Interviewer: What surface of the target does this nanobody cover?

Designer: A mostly helical patch of holo-[acyl-carrier-protein] synthase, where small and hydrophobic residues lie among charged ones. All structures and outcomes here are computed rather than measured, with changes in binding reflecting how a structure prediction model rates each variant's interface.

Interviewer: The target sequence is: MKNVTSIEHPSVGIDIIEIDRIARTLARFGERFLHRVYTEDEIDYCRGKPSRLAARFAAKEAVSKALGVGIVWREGVYWRDVEVTRDRRGKPGVRLYGGALERAQQEGLLNWSLSLSHSREYAVAMVVAT

The starting nanobody, numbered sequentially rather than by an antibody scheme, is: QVQLQESGGGLVQPGGSLRLSCAASGTIVSRNNMGWYRQAPGKERELVASILRSGIKIYAESVEGRFTISRDNVKNTLYLQMNSLKPEDTAMYYCRDETTESWGQGTQVTVSS

Predicted starting complex, target first:
Amino acid sequence: MKNVTSIEHPSVGIDIIEIDRIARTLARFGERFLHRVYTEDEIDYCRGKPSRLAARFAAKEAVSKALGVGIVWREGVYWRDVEVTRDRRGKPGVRLYGGALERAQQEGLLNWSLSLSHSREYAVAMVVAT
Amino acid sequence: QVQLQESGGGLVQPGGSLRLSCAASGTIVSRNNMGWYRQAPGKERELVASILRSGIKIYAESVEGRFTISRDNVKNTLYLQMNSLKPEDTAMYYCRDETTESWGQGTQVTVSS
């Protein structure tokens, strides 16, 4: 069992976004926006609901911040390289692919925890990586 | 030249229903992303509902379950069925063709408490 003191400096990321902003982006750009930002599993789960899409958008931003690339992404790291998953009980998690996975491995960030929440107006996501 | 004409607004009591229509010319409703927006006094215009060319329907959280967007390809018309209306639904409602970025002139919906 890992000693609590061995994780004194976890990497964290947080993001908040207006749900209406995601809804308007989807309305204007449609399927192009969905397929550029979300995986097929995420699209299937969200079923076009702006609150679900916004929460996952915020999660992807939160992960980028935890990887230390928050505002600027390296070439080869894409939105779809960060996937919000759900276990059997519906608990959200993070799966990384491609450039995001490579960056996480380089930084030694192997374990990811995700929490999502939203109100009528905002969606928020927080990640902790160790 | 795209023209969008909204109709069907009016005064209705809380809990009532209205159906808004948006007749289009110079564009084809079924080939474009189409939407309904609303603007209450002192507020910014907000998205209410949208239907994508693919048929995917998008709703603002505040109207989901109460409003239904649809279209009639023969009449080239976009609709918004508004049920269980609340005072906070009071606004000017606008039709928009997202592909051409064209707006209608709007139709007033007033829900009196």

What happens with the first candidate, S50Y with E101F?

Designer: The binder's Ser50, in CDR2, rests on target Ala27, and its Glu101, in CDR3, forms a salt bridge with target Arg28. The candidate underperforms the start by a wide margin in silico. It has no reliable pose, so crowding at Ala27 and a lost charge pair are only plausible explanations.

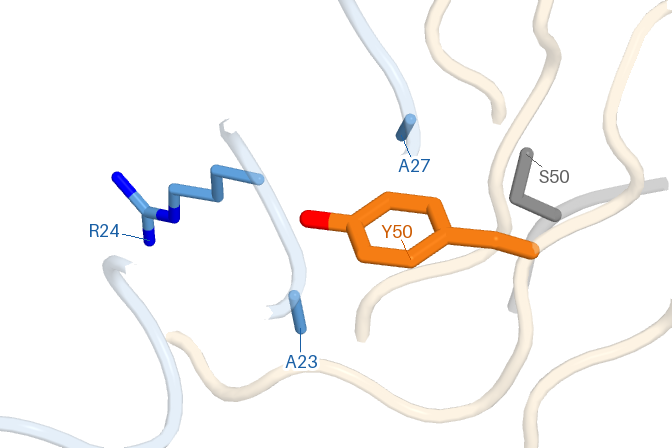
S50Y beside target Ala23, Arg24 and Ala27, with the old side chain gray, the new one orange and target residues blue. Here and below, any dashes link polar atoms that lie close in one sampled model; the text counts only contacts that most of the models share.

Interviewer: What about I56Q with E98G?

Designer: Ile56 in CDR2 grazes target Glu31 and Leu34, while Glu98 in CDR3 lies against target Ala27. In silico, the pair greatly underperforms the current lead, still the starting design. No dependable arrangement emerges, and either replacement could be responsible.

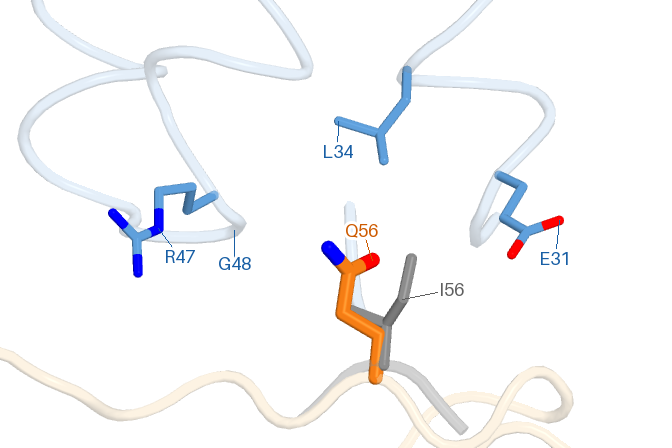
I56Q near target Glu31, Leu34, Arg47 and Gly48.

Interviewer: And S54M with E98K?

Designer: Ser54 in CDR2 touches and hydrogen-bonds to target Glu31, and binder Glu98 meets target Ala27. This candidate underperforms heavily in silico. Its placement is uncertain, but methionine cannot reproduce the hydroxyl's bond, and lysine may repel target Arg28.

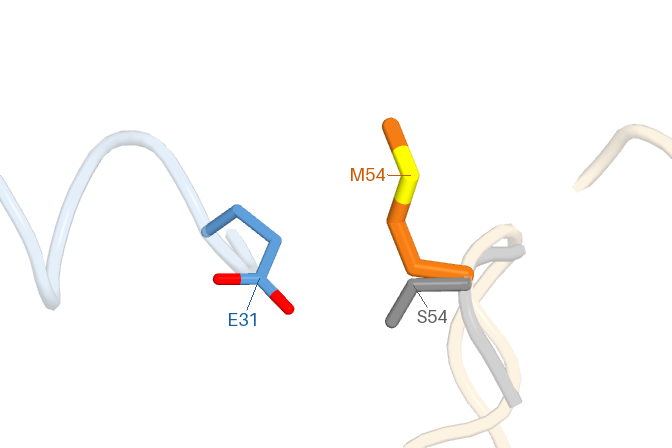
S54M by target Glu31, with the variant laid onto the earlier design's pose.

Interviewer: What does E98W do alone?

Designer: It replaces the glutamate lying against target Ala27, and the design underperforms sharply in silico. There is no trustworthy pose to inspect, though the large ring may simply not fit against the helix.

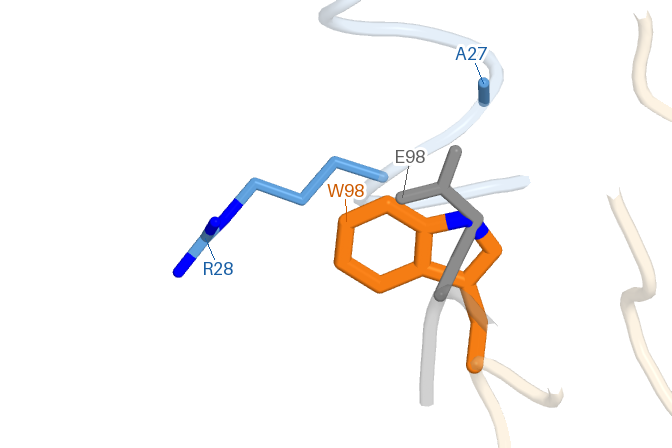
E98W beside target Ala27 and Arg28.

Interviewer: How does S54N with Y59F fare?

Designer: Both are in CDR2, where Ser54 bonds to target Glu31 and Tyr59 brushes target Pro50. Together they underperform the current lead by far in silico. Each removes a hydroxyl, but without a settled pose, contacts cannot explain the drop.

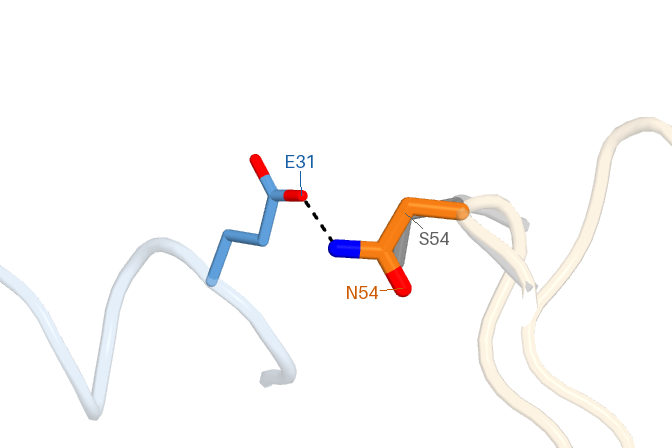
S54N next to target Glu31.

Interviewer: What about S50F with R96Y?

Designer: Binder Ser50 sits on target Ala27, and Arg96 in CDR3 holds a positive charge close to target Arg28. The result underperforms severely in silico, with no clear docking. Any relief from removing the like charge may be outweighed by the bulk of the rings.

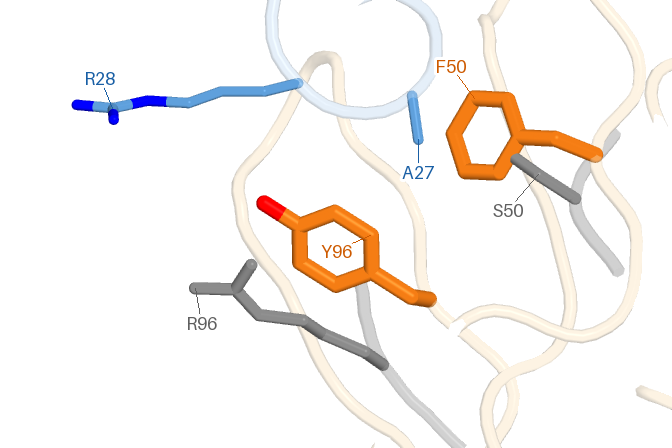
S50F and R96Y with target Ala27 and Arg28.

Interviewer: And L52N with I58Y?

Designer: In CDR2, Leu52 covers target Ala27 and Gly30, while Ile58 nestles against target Leu26 and Pro50. In silico this strongly underperforms. The geometry is unresolved, but making one hydrophobic contact polar and enlarging the other could spoil the fit.

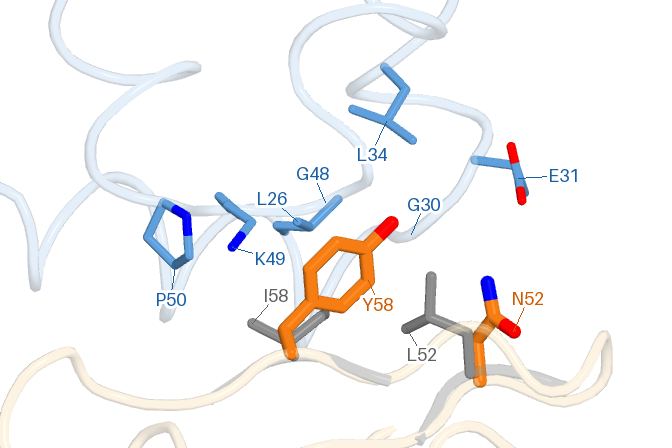
L52N and I58Y laid onto the earlier design's pose, near target Leu26, Gly30, Glu31 and Pro50.

Interviewer: What comes of S50Q with E98D?

Designer: Both original binder residues contact target Ala27. The candidate underperforms by a large margin in silico and finds no convincing pose. Glutamine may be too long for its space, or aspartate poorly suited to its own; the pairing cannot separate them.

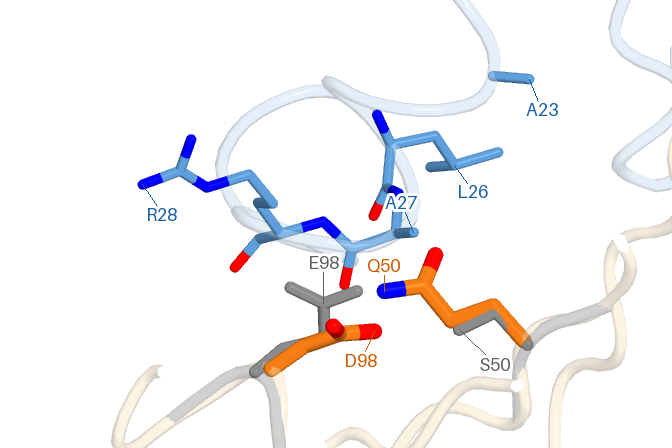
S50Q and E98D laid onto the earlier design's pose, by target Ala23, Leu26, Ala27 and Arg28.

Interviewer: Suppose E98W comes with N33S?

Designer: Asn33 in CDR1 skims the target from Ala27 to Gly30, and binder Glu98 touches that same Ala27. This greatly underperforms the current lead in silico, again without a reliable placement. Tryptophan is harmful alone, and the serine does not rescue it.

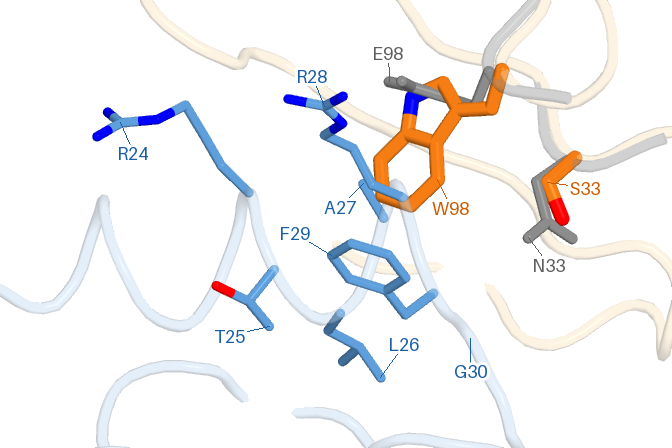
E98W and N33S laid onto the earlier design's pose, along target Arg24 through Gly30.

Interviewer: How about I56P with E101L?

Designer: Binder Ile56 lightly touches target Glu31 and Leu34, and binder Glu101 pairs with target Arg28. The candidate underperforms in silico, though less drastically than the earlier ones. Its pose is uncertain, but leucine cannot form the salt bridge, and proline may distort CDR2.

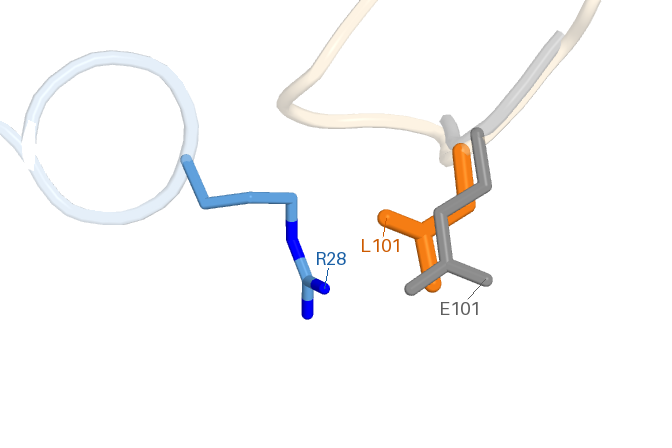
E101L beside target Arg28.

Interviewer: And I58F with E101Y?

Designer: Binder Ile58 fits against target Leu26 and Pro50, while Glu101 supplies the bridge to target Arg28. In silico, the combination underperforms badly. With no firm pose, either an oversized ring at binder position 58 or the missing charge could account for it.

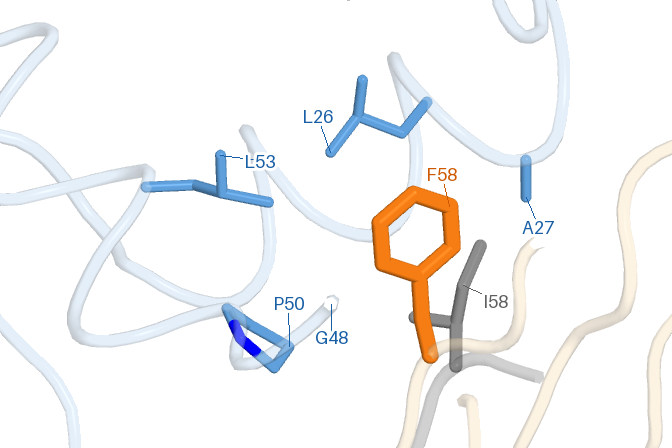
I58F among target Leu26, Ala27, Gly48, Pro50 and Leu53.

Interviewer: What happens with R31E and E98N?

Designer: Arg31 in CDR1 has no lasting contact with the target, and binder Glu98 rests on target Ala27. This candidate outperforms the start in silico and becomes the current lead. Asn98 hydrogen-bonds to the backbone of target Ala27 and lies against both Ala27 and Arg28, while binder Leu52 gains contact with target Glu31.

A compact amide can donate a bond to a backbone carbonyl, as a charged glutamate or aspartate cannot, which may explain the gain. The binder's new Glu31 makes no steady contact, but its charge could still contribute, so neither replacement gets sole credit.

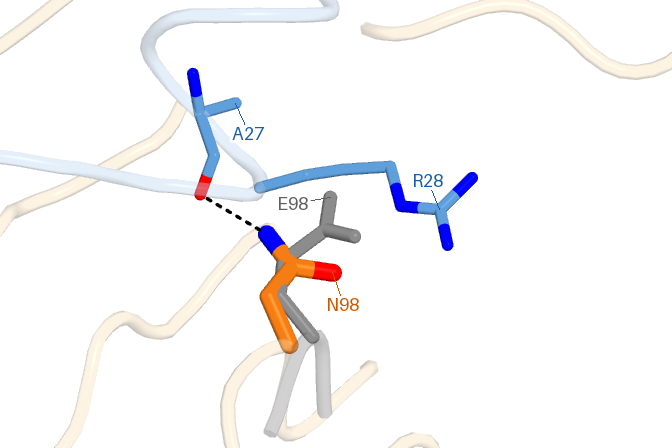
E98N beside target Ala27 and Arg28.

Interviewer: On that background, what about S50G with E101Y?

Designer: Binder Ser50 still meets target Ala27, and binder Glu101 still pairs with target Arg28. The candidate underperforms the current lead in silico. Gly50 loses steady contact and Tyr101 only grazes the arginine, although binder Ile58 now reaches target Ala27. That addition probably cannot repay the lost packing and salt bridge.

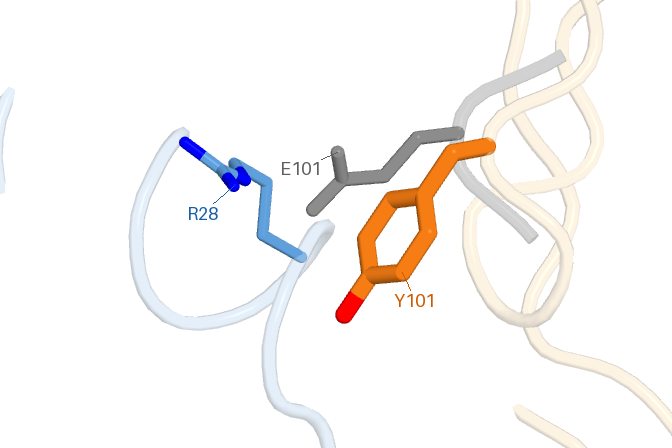
E101Y next to target Arg28.

Interviewer: And I56L with R96K?

Designer: In the current lead, Ile56 just brushes target Leu34 and Gly48, and Arg96 sits near the like charge of target Arg28. In silico the pair outperforms that design, and both replacements carry forward. Leu56 settles against target Gly48, while Lys96 has no persistent target contact. Better packing, less repulsion or both may be at work: lysine is still positive, but seems to stay clear of the arginine.

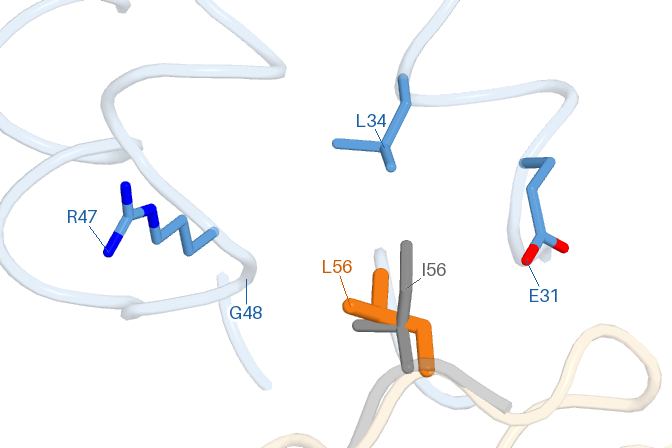
I56L near target Glu31, Leu34, Arg47 and Gly48.

Interviewer: How does N98Y with E101D do?

Designer: Binder Asn98 bonds to the backbone of target Ala27 and touches target Arg28, the partner of binder Glu101. Replacing both gives a design that greatly underperforms the current lead in silico. Tyr98 still touches target Ala27 but lacks the bond, Asp101 holds no steady contact, and the binder's framework Leu47 loses target Arg24. Aspartate keeps the charge yet may be too short, although the tyrosine could also be shifting the interface.

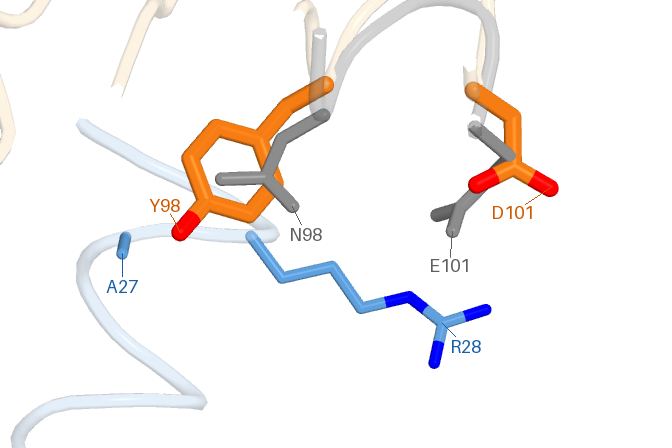
N98Y and E101D with target Ala27 and Arg28.

Interviewer: What about S50Y with Y59I?

Designer: Binder Ser50 lies on target Ala27, and binder Tyr59 has a glancing contact with target Pro50. The candidate underperforms steeply in silico, and no credible pose remains. Every candidate enlarging binder position 50 fares this way, suggesting a tight space, though each carries a second replacement.

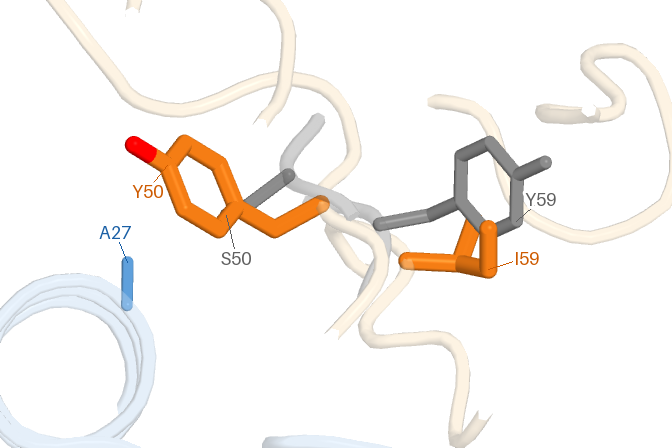
S50Y and Y59I with target Ala27.

Interviewer: And S54N with E101P?

Designer: Binder Ser54 hydrogen-bonds to target Glu31, and binder Glu101 bridges to target Arg28. In silico, this one underperforms the current lead. Asn54 keeps both the bond and the packing, whereas Pro101 makes no stable contact. The lost bridge or a constrained CDR3 therefore seems the likelier cause, although neither replacement is isolated.

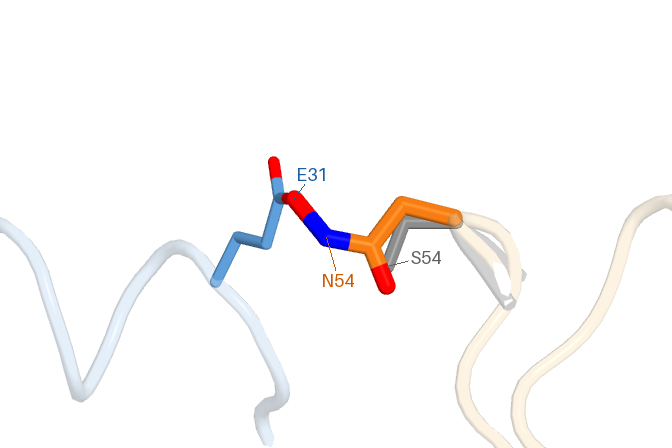
S54N beside target Glu31.

Interviewer: What does L52I do?

Designer: Binder Leu52 now spans target Leu26, Ala27, Gly30 and Glu31. The isoleucine version outperforms the current lead in silico and takes its place. Ile52 contacts only target Gly30 and Glu31, while binder Leu56 gains target Arg47. The gain belongs to this single replacement, perhaps because branching closer to the backbone lets CDR2 sit more comfortably.

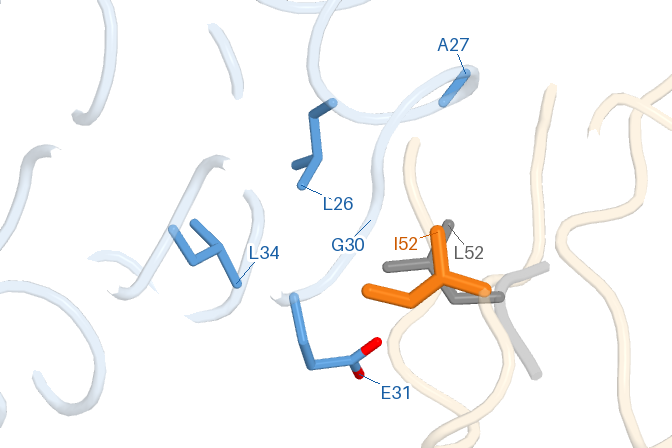
L52I among target Leu26, Ala27, Gly30, Glu31 and Leu34.

Interviewer: Which design is best overall?

Designer: The one carrying R31E, L52I, I56L, R96K and E98N. It far outperforms the start in silico, and its interface is predicted with confidence. Its sequence is: QVQLQESGGGLVQPGGSLRLSCAASGTIVSENNMGWYRQAPGKERELVASIIRSGLKIYAESVEGRFTISRDNVKNTLYLQMNSLKPEDTAMYYCKDNTTESWGQGTQVTVSS

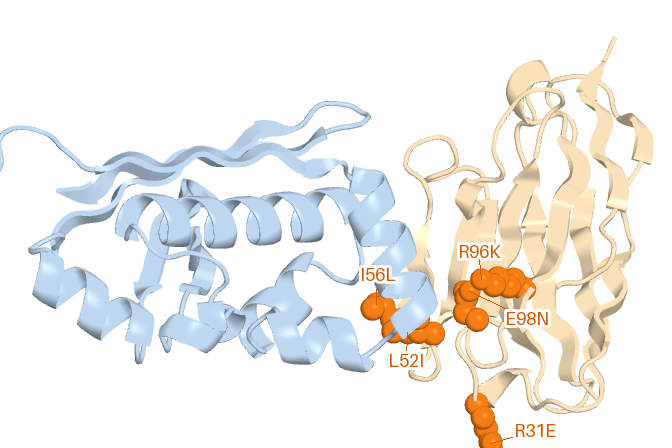
The whole final complex, with the target pale blue, the binder pale orange and side chains that differ from the start as orange spheres.

Interviewer: So what does this target want from a binder?

Designer: The predictions favor compact side chains around target Ala27: serine at binder position 50 for close packing, and asparagine at 98 to bond with the backbone. Binder Asn33 adds a bond to the backbone of target Arg28.

Around that center, they favor aliphatic packing. Binder Leu47 covers target Ala23, Arg24 and Ala27; Ile52 meets target Gly30 and Glu31; Leu56 meets target Arg47 and Gly48; and Ile58 rests on target Ala23, Leu26 and Pro50. Shape counts here, since even leucine and isoleucine differ at position 52.

Polar partners complete the modelled interface. Binder Ser54 hydrogen-bonds to target Glu31, and binder Glu101 pairs with target Arg28. Framework Glu64 pairs with target Lys49, though neither it nor Leu47 is varied in these candidates.

The predictions argue against a bulky ring at binder position 98. More tentatively, because the evidence comes from paired replacements, they also disfavor enlarging or removing the side chain at 50, putting aromatics at 58, keeping arginine at 96 beside target Arg28, and giving up the charge or reach of the binder's Glu101.